Scientist: A lone tyrosine sits among arginines and lysines at this site on an Acinetobacter DNA-binding HTH domain-containing protein.

The target is: MNTKVNLPIYTEQQVKAIVRSIIESKDSNIYNEVVQVFEKPLIEELLIQERGNQTRVALRLGLNRGTLRKKLYTHGILNEGNV

The starting antibody Fv is: VH: EVQLVESGGGLVQPGGSLRLSCAASGFTLSDYFMNWVRQAPGKGLEWVGEIGSKMDNNHTHYAESVKGRFTISRDDSKNSLYLQMNSLKTEDTAVYYCAVETPIKKGDGTHALSLDPWGQGTTVTVSS VL: DIVMTQTPLSLSVTPGQPASISCKSSQSLIDVFGDDSLNWVLQKPGQSPQRLIYEASNRFSGVPDRFSGSGSGTDFTLKISRVEAEDVGVYYCMQLLDRPTFGQGTKLEIK

A model of the two together, with the target as the first chain:
């Protein structure tokens, strides 16, 4: 059976549980941690859907290409290398 | 050490073709967005085009002045970037540079961007 | 494309005196996180461009502190507090918010 499963719309209680888990795991820098928890998988999923086309991913996120590139480095999706 | 070396420039007649090369050493060229930038005699810098990293699936983009005539490609086995220039015009006369779009890691863990390093340039002269 | 406009296009300075170069962009260079995607580069005579300033005001390692960048949004300035002979060349502002574009260049000469 190759039926695609649609993810359910999360309730407020489910989102709060995720956020609570993040808060309990960290003493500081919580704002950035929450952003990273959602932002990284968002970008990774869009990269899969757009087959690596960063211009298309930036468009769908409402970001300039340079801004997306900065986020790719920050999330470790792109490696800084030795240049 | 990180280096970029352009080659393949020369004298060519209008309507002719040339292929420029940019050989990279000290880093993996396919991990970065690579750019061609040119400089006509006595003029400023003009972006020519780019090829995306392997992760960007090698998408290319070009300045309007060269679109349809120039093609950027990369050979990962040779760690080299190429610029194929067709239907050359006198206004294409310039020094051609390759340059890397690189991240700058900041103290807060976020990144900025730069174009660095640059190659030494290779001269293309389109003249009758 | 984002148009970059530099003034002046040429500048002749007595050694030890200050120099100031203006760069204006056709649209704001501030990204959604408040950072300006503006770089300054120097092309010394007979050389390829070299990096000076990123994000409007940050010097790269090895750049003398007599170079300073300022400005935000659409208006940017590069200042050299005391010009030295090694500072001659052409200065470009460049934006990396989108496709790279450059100002026309400012040629700095010693008089």
């Amino acid at each position: 059976m190759n039926t695609k499963v649609n993810l359910p719309i999360y309730t407020e209680q489910q989102v709060k549980a995720i956020v609570r888990s993040i808060i309990e795991s960290k003493d500081s820098n919580i704002y950035n941690e929450v952003v990273q928890v959602f932002e990284k998988p968002l970008i990774e999923e869009l990269l899969i859907q757009e087959r690596g086309n960063q211009t298309r991913v930036a468009l769908r996120l409402g970001l300039n290409r340079g801004t997306l590139r900065k986020k790719l480095y920050t999330h470790g999706i792109l490696n800084e290398g030795n240049v | 050490e990180v280096q970029l070396v352009e080659s393949g420039g020369g004298l060519v007649q209008p309507g002719g073709s040339l292929r420029l090369s940019c050989a990279a050493s000290g880093f993996t060229l396919s991990d970065y967005f690579m750019n061609w930038v040119r400089q006509a005699p006595g003029k400023g810098l003009e972006w020519v085009g780019e090829i995306g990293s392997k992760m960007d699936n090698n998408h290319t983009h070009y300045a309007e002045s060269v679109k349809g005539r120039f093609t950027i490609s990369r050979d990962d086995s040779k760690n080299s970037l190429y610029l194929q220039m067709n239907s050359l015009k006198t206004e294409d006369t310039a020094v051609y540079y390759c340059a890397v779009e690189t991240p700058i890691k900041k103290g807060d863990g976020t990144h900025a961007l730069s174009l660095d390093p640059w190659g030494q340039g290779t001269t293309v002269t389109v003249s009758s | 494309d984002i148009v970059m406009t530099q003034t002046p296009l040429s500048l002749s300075v007595t050694p030890g005196q200050p120099a100031s170069i203006s760069c204006k962009s056709s649209q704001s260079l501030i990204d959604v996180f408040g950072d300006d995607s503006l770089n300054w580069v120097l092309q010394k005579p007979g050389q390829s461009p070299q990096r000076l300033i990123y994000e409007a005001s940050n010097r790269f390692s090895g750049v003398p502190d007599r170079f300073s960048g300022s400005g935000s949004g659409t208006d940017f300035t590069l200042k050299i507090s005391r010009v030295e002979a090694e500072d001659v060349g052409v200065y470009y502002c460049m934006q990396l918010l989108d496709r790279p574009t450059f100002g026309q260049g400012t040629k700095l000469e010693i008089k």

Colleague: None of these antibodies has been made or assayed, so every structure and outcome is a prediction. HC and LC mark the antibody's heavy and light chains, and unmarked residues are the target's. Numbering is sequential along each chain.

Scientist: What do HC Asp56Gln in CDR-H2 and LC Phe33Leu in CDR-L1 do?

Colleague: Computed binding goes up, and this mutant becomes the working design. The glutamine hydrogen-bonds to Gln54 itself, where aspartate held its backbone, and also reaches Leu78. The leucine lies against Lys70, whereas phenylalanine touched Thr67 and Lys71. Either mutation could be responsible.

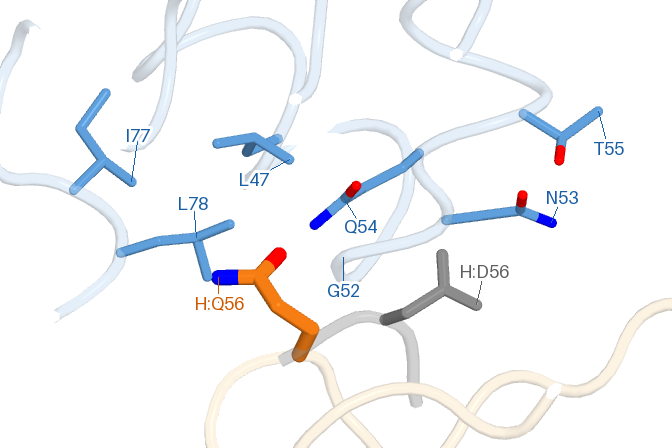
HC Asp56Gln near Gln54 and Leu78, with the old side chain gray, the new one orange and target residues blue. Dashes in these pictures mark polar contacts in a single prediction; a bond that most other predictions lack is treated as absent in the text.

Scientist: And HC Leu113His in CDR-H3 with LC Glu55Asp in CDR-L2?

Colleague: Predicted binding is weaker, so neither stays. The leucine nestles among Gly66, Arg69, Lys70 and Tyr73, and the glutamate pairs with Lys70. The mutant cannot be placed reliably, so its contacts are unknown.

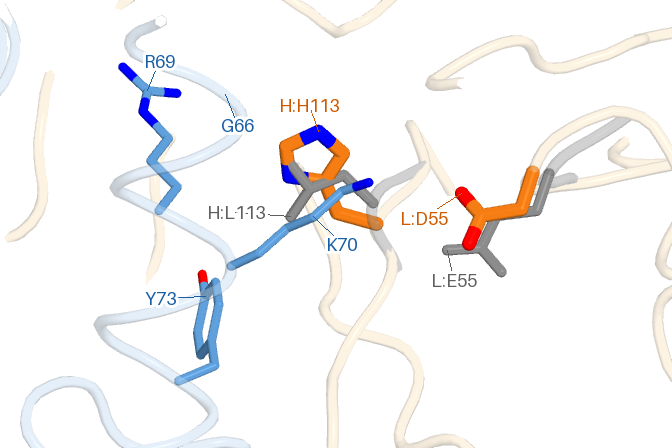
HC Leu113His and LC Glu55Asp with Gly66, Arg69, Lys70 and Tyr73.

Scientist: What about HC Phe33Thr in CDR-H1 with HC Glu50Tyr in CDR-H2?

Colleague: The calculation disfavors the pair, and it is dropped. Threonine hydrogen-bonds to Arg69 but loses the phenyl ring's contacts with Gln54 and Leu78. Tyrosine merely rests against Arg65, where glutamate formed salt bridges to Arg65 and Arg69. Lost packing and lost charge may both matter.

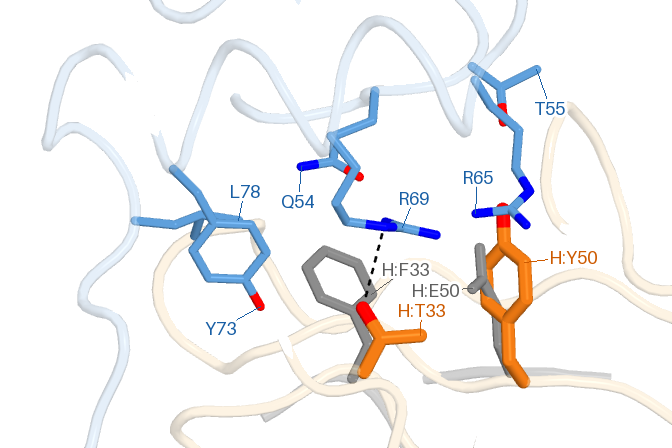
HC Phe33Thr and HC Glu50Tyr near Gln54, Arg65, Arg69 and Leu78.

Scientist: How does HC Thr102Ser in CDR-H3 fare with LC Leu33Glu?

Colleague: This mutant is predicted to bind more tightly and becomes the working design. Serine gives up most of threonine's contact with Val83, while glutamate trades packing against Lys70 for a salt bridge to Lys71. An acid plausibly suits these lysines, though its effect isn't isolated.

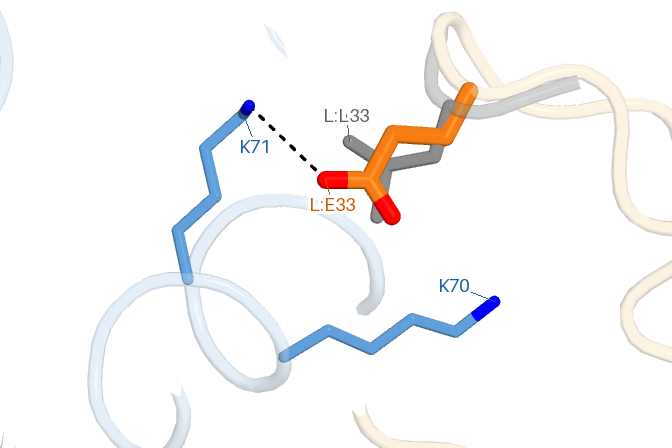
LC Leu33Glu beside Lys70 and Lys71.

Scientist: And HC Leu113Asn alone?

Colleague: Computed binding holds about level, so leucine stays. Asparagine loses Tyr73, keeps Lys70 and hydrogen-bonds to the Gly66 backbone, while LC Glu33 and LC Asp35 gain salt bridges to Lys70. The polar gains may offset the lost packing.

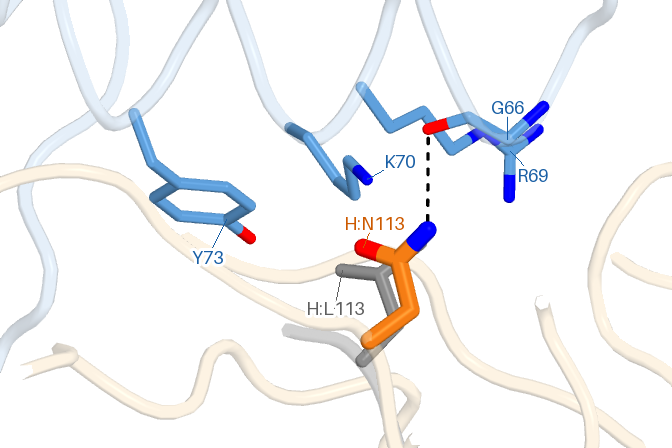
HC Leu113Asn among Gly66, Arg69, Lys70 and Tyr73.

Scientist: What of HC Asn57Gln in CDR-H2 with HC Thr110Leu in CDR-H3?

Colleague: Predicted binding hardly changes, and neither is kept. The longer glutamine loses asparagine's hydrogen bond to the Arg51 backbone, and leucine, like threonine, only grazes Thr74. A new salt bridge between LC Glu33 and Lys70 may compensate.

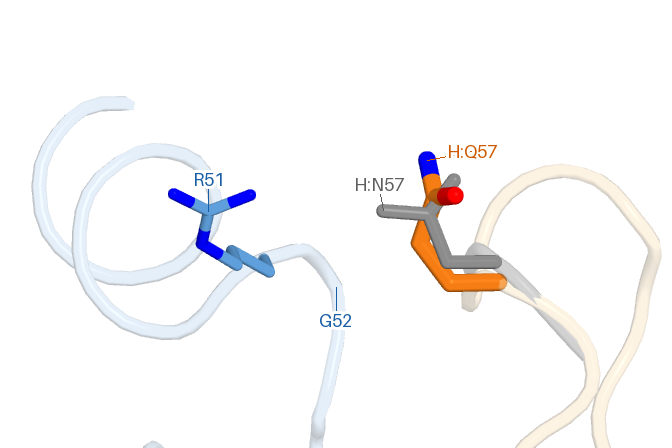
HC Asn57Gln beside Arg51 and Gly52.

Scientist: Suppose CDR-H3 takes HC Gly109Thr and HC His111Met?

Colleague: Computed binding goes down, leaving the working design unchanged. Methionine still touches Tyr73 and Glu80 but lacks histidine's hydrogen bonds to Thr74 and Glu80, and HC Lys105 leaves Glu80. The threonine's new backbone hydrogen bond to Thr74 apparently cannot make up for that.

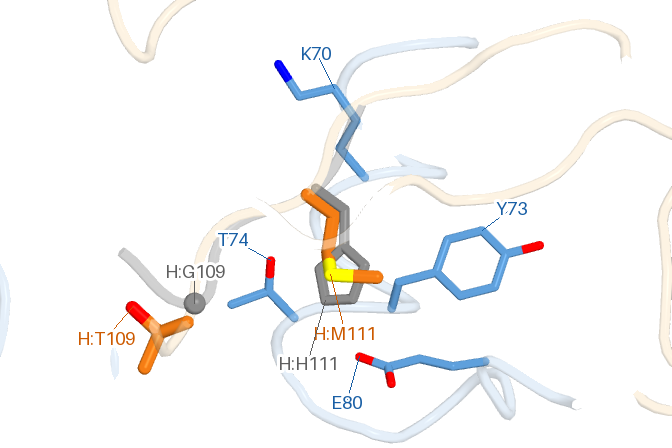
HC His111Met and HC Gly109Thr near Tyr73, Thr74 and Glu80.

Scientist: And HC His59Thr in CDR-H2 with LC Leu97Ser in CDR-L3?

Colleague: That mutant is predicted to bind worse and is set aside. Histidine lies against Gly52 and Asn53 and hydrogen-bonds to the Arg51 and Asn53 backbones, while threonine makes no lasting contact. Serine keeps the backbone hydrogen bond with Gly66 and swaps leucine's packing against Asn64 for a hydrogen bond. The lost histidine seems the likelier cause.

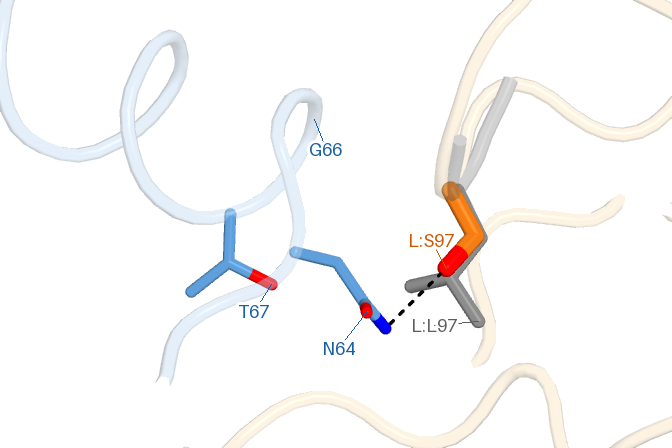
LC Leu97Ser with Asn64, Gly66 and Thr67.

Scientist: What happens with HC Gln56Asp, a reversion, plus LC Glu33Asp?

Colleague: Predicted binding is stronger, and both enter the working design. HC Asp56 regains the Gln54 backbone, and LC Asp33 keeps the Lys71 salt bridge. Nearby, HC Met55 settles against Leu47, Ile77 and Leu78, which may outweigh losses such as the bridge from HC Glu50 to Arg69. Since opposite swaps at HC position 56 each appear in a favored pair, neither residue is clearly preferable there.

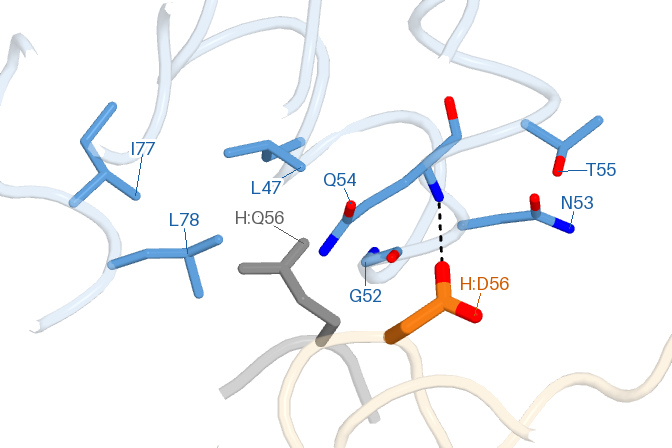
HC Gln56Asp near Leu47, Gln54, Ile77 and Leu78.

Scientist: How about HC Glu50Ala with HC Ser102Asn?

Colleague: The pair is disfavored by the calculation and discarded. Asparagine touches Val83 as serine now does, but alanine forfeits the Arg65 salt bridge. That is a plausible cause, although contacts with Leu47, Gln54 and Asn82 also disappear elsewhere.

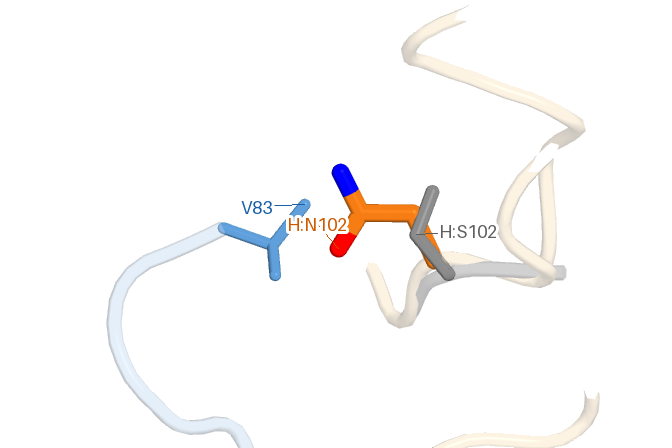
HC Ser102Asn beside Val83.

Scientist: And HC Ser102Tyr by itself?

Colleague: It is predicted to bind more weakly, so serine remains. Tyrosine keeps the Val83 contact and adds a hydrogen bond to its backbone. However, HC Gly26 loses Asn82, HC Met55 loses Leu47 and HC Asn57 loses Arg51, suggesting that the bulky ring shifts the wider fit.

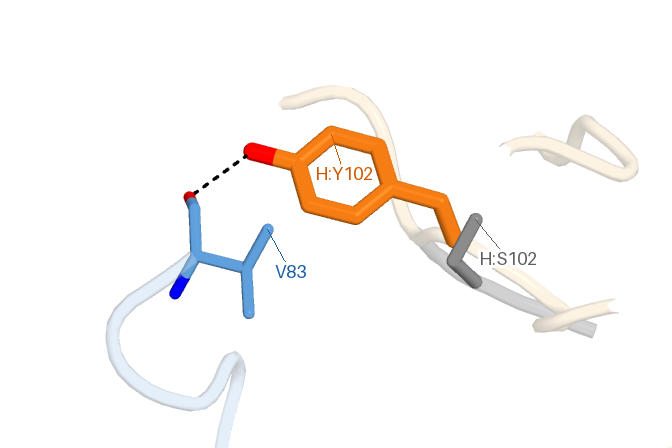
HC Ser102Tyr beside Val83.

Scientist: What if HC Glu50Tyr comes with HC Leu113Ser?

Colleague: Computed binding goes down sharply, and the working design stands. The Arg65 salt bridge becomes a hydrogen bond, and serine only brushes Lys70 where leucine spanned Gly66, Arg69, Lys70 and Tyr73. Unlike asparagine, serine offers no hydrogen bond in return, which may add to the cost of losing the acid.

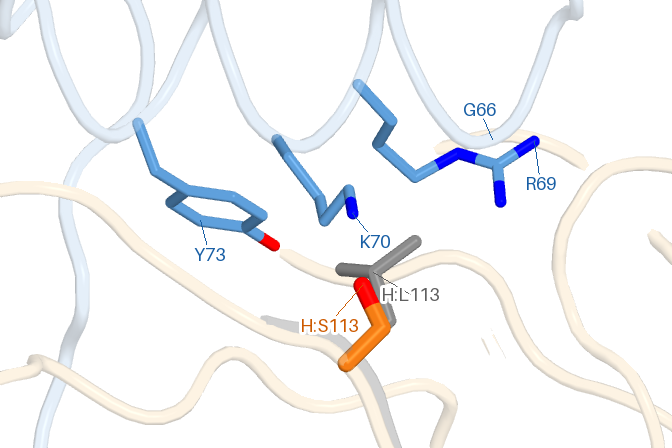
HC Leu113Ser among Gly66, Arg69, Lys70 and Tyr73.

Scientist: What does LC Arg99Glu in CDR-L3 do?

Colleague: Predicted binding is about the same, so it isn't adopted. Reversing the charge near Arg65 might seem useful, but both side chains scarcely reach it, and neighboring LC Asp98 loses its salt bridge there.

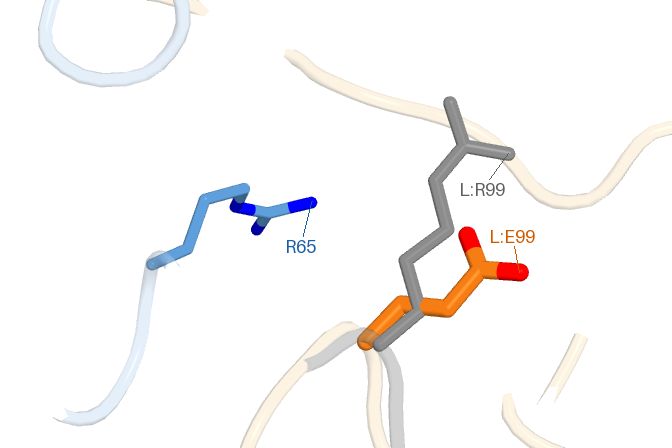
LC Arg99Glu near Arg65.

Scientist: And LC Arg99Gln?

Colleague: The calculation shows no real preference, and arginine stays. Glutamine also just skirts Arg65, so this position seems too peripheral for charge to count much.

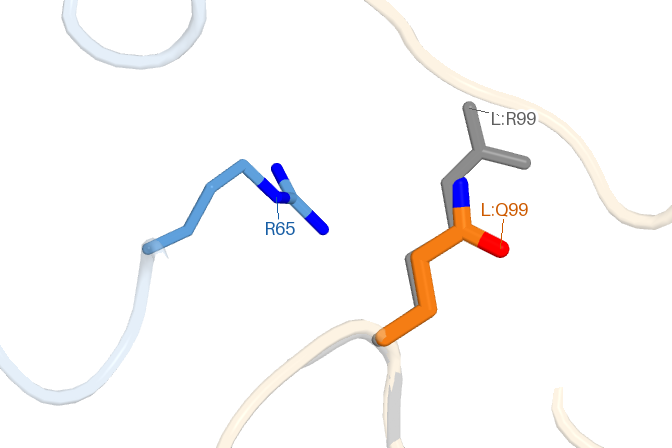
LC Arg99Gln near Arg65.

Scientist: What about HC Ser53Asp in CDR-H2?

Colleague: It is favored by the calculation and joins the working design. Serine hardly reached Gln54, whereas aspartate hydrogen-bonds to it and forms a salt bridge with Arg69. HC Phe33 and HC Glu101 also engage Arg65, while LC Asp98 releases it. This mutation earns the credit alone, probably by placing negative charge beside Arg69.

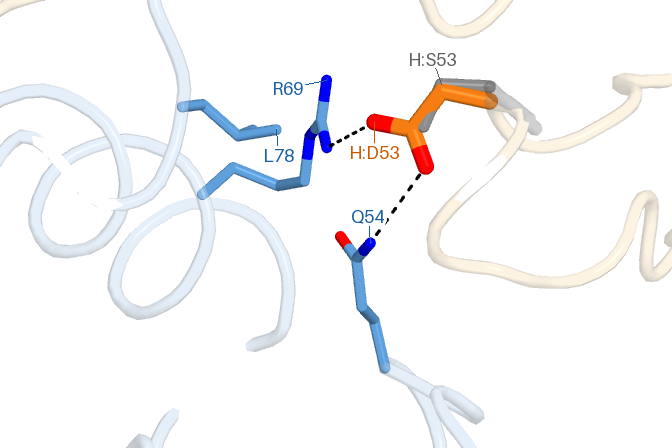
HC Ser53Asp with Gln54, Arg69 and Leu78.

Scientist: Which design comes out best overall?

Colleague: The one carrying HC Ser53Asp, HC Thr102Ser and LC Phe33Asp. It is predicted to bind far better than the start, with a confidently modelled interface.

Its sequence is: VH: EVQLVESGGGLVQPGGSLRLSCAASGFTLSDYFMNWVRQAPGKGLEWVGEIGDKMDNNHTHYAESVKGRFTISRDDSKNSLYLQMNSLKTEDTAVYYCAVESPIKKGDGTHALSLDPWGQGTTVTVSS VL: DIVMTQTPLSLSVTPGQPASISCKSSQSLIDVDGDDSLNWVLQKPGQSPQRLIYEASNRFSGVPDRFSGSGSGTDFTLKISRVEAEDVGVYYCMQLLDRPTFGQGTKLEIK

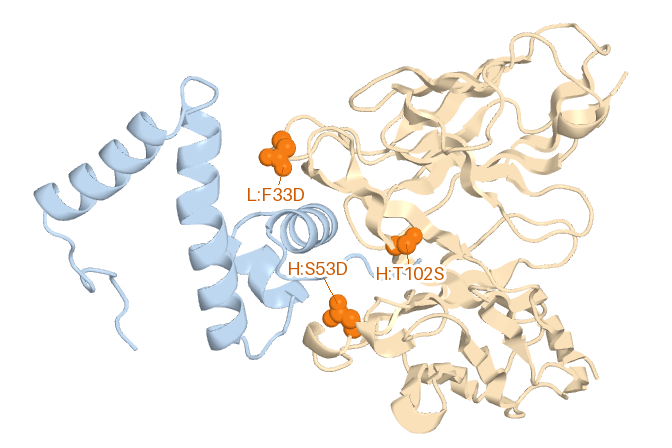
The final complex, with the target pale blue, the antibody pale orange and side chains that differ from the start as orange spheres.

Scientist: So what does this target want from a binder?

Colleague: The predictions favor acids within reach of its basic helix: HC Glu50, HC Asp53 and HC Glu101 at Arg65 and Arg69, and LC Asp31, LC Asp33 and LC Glu55 at Lys70 and Lys71. Around them, the modelled packing comes from aromatic HC Phe33, from HC Met55 on the hydrophobic patch around Leu78, and from HC Leu113 against Tyr73, though asparagine is tolerated in that leucine's place. HC His59 and HC His111 supply both packing and hydrogen bonds, and a small residue suits HC position 102 beside Val83.

The calculation disfavors tyrosine at HC position 102 and gains nothing from changing the charge at LC position 99. It also argues against replacing HC Glu50, HC Phe33 or either histidine, though that evidence comes only from paired mutations.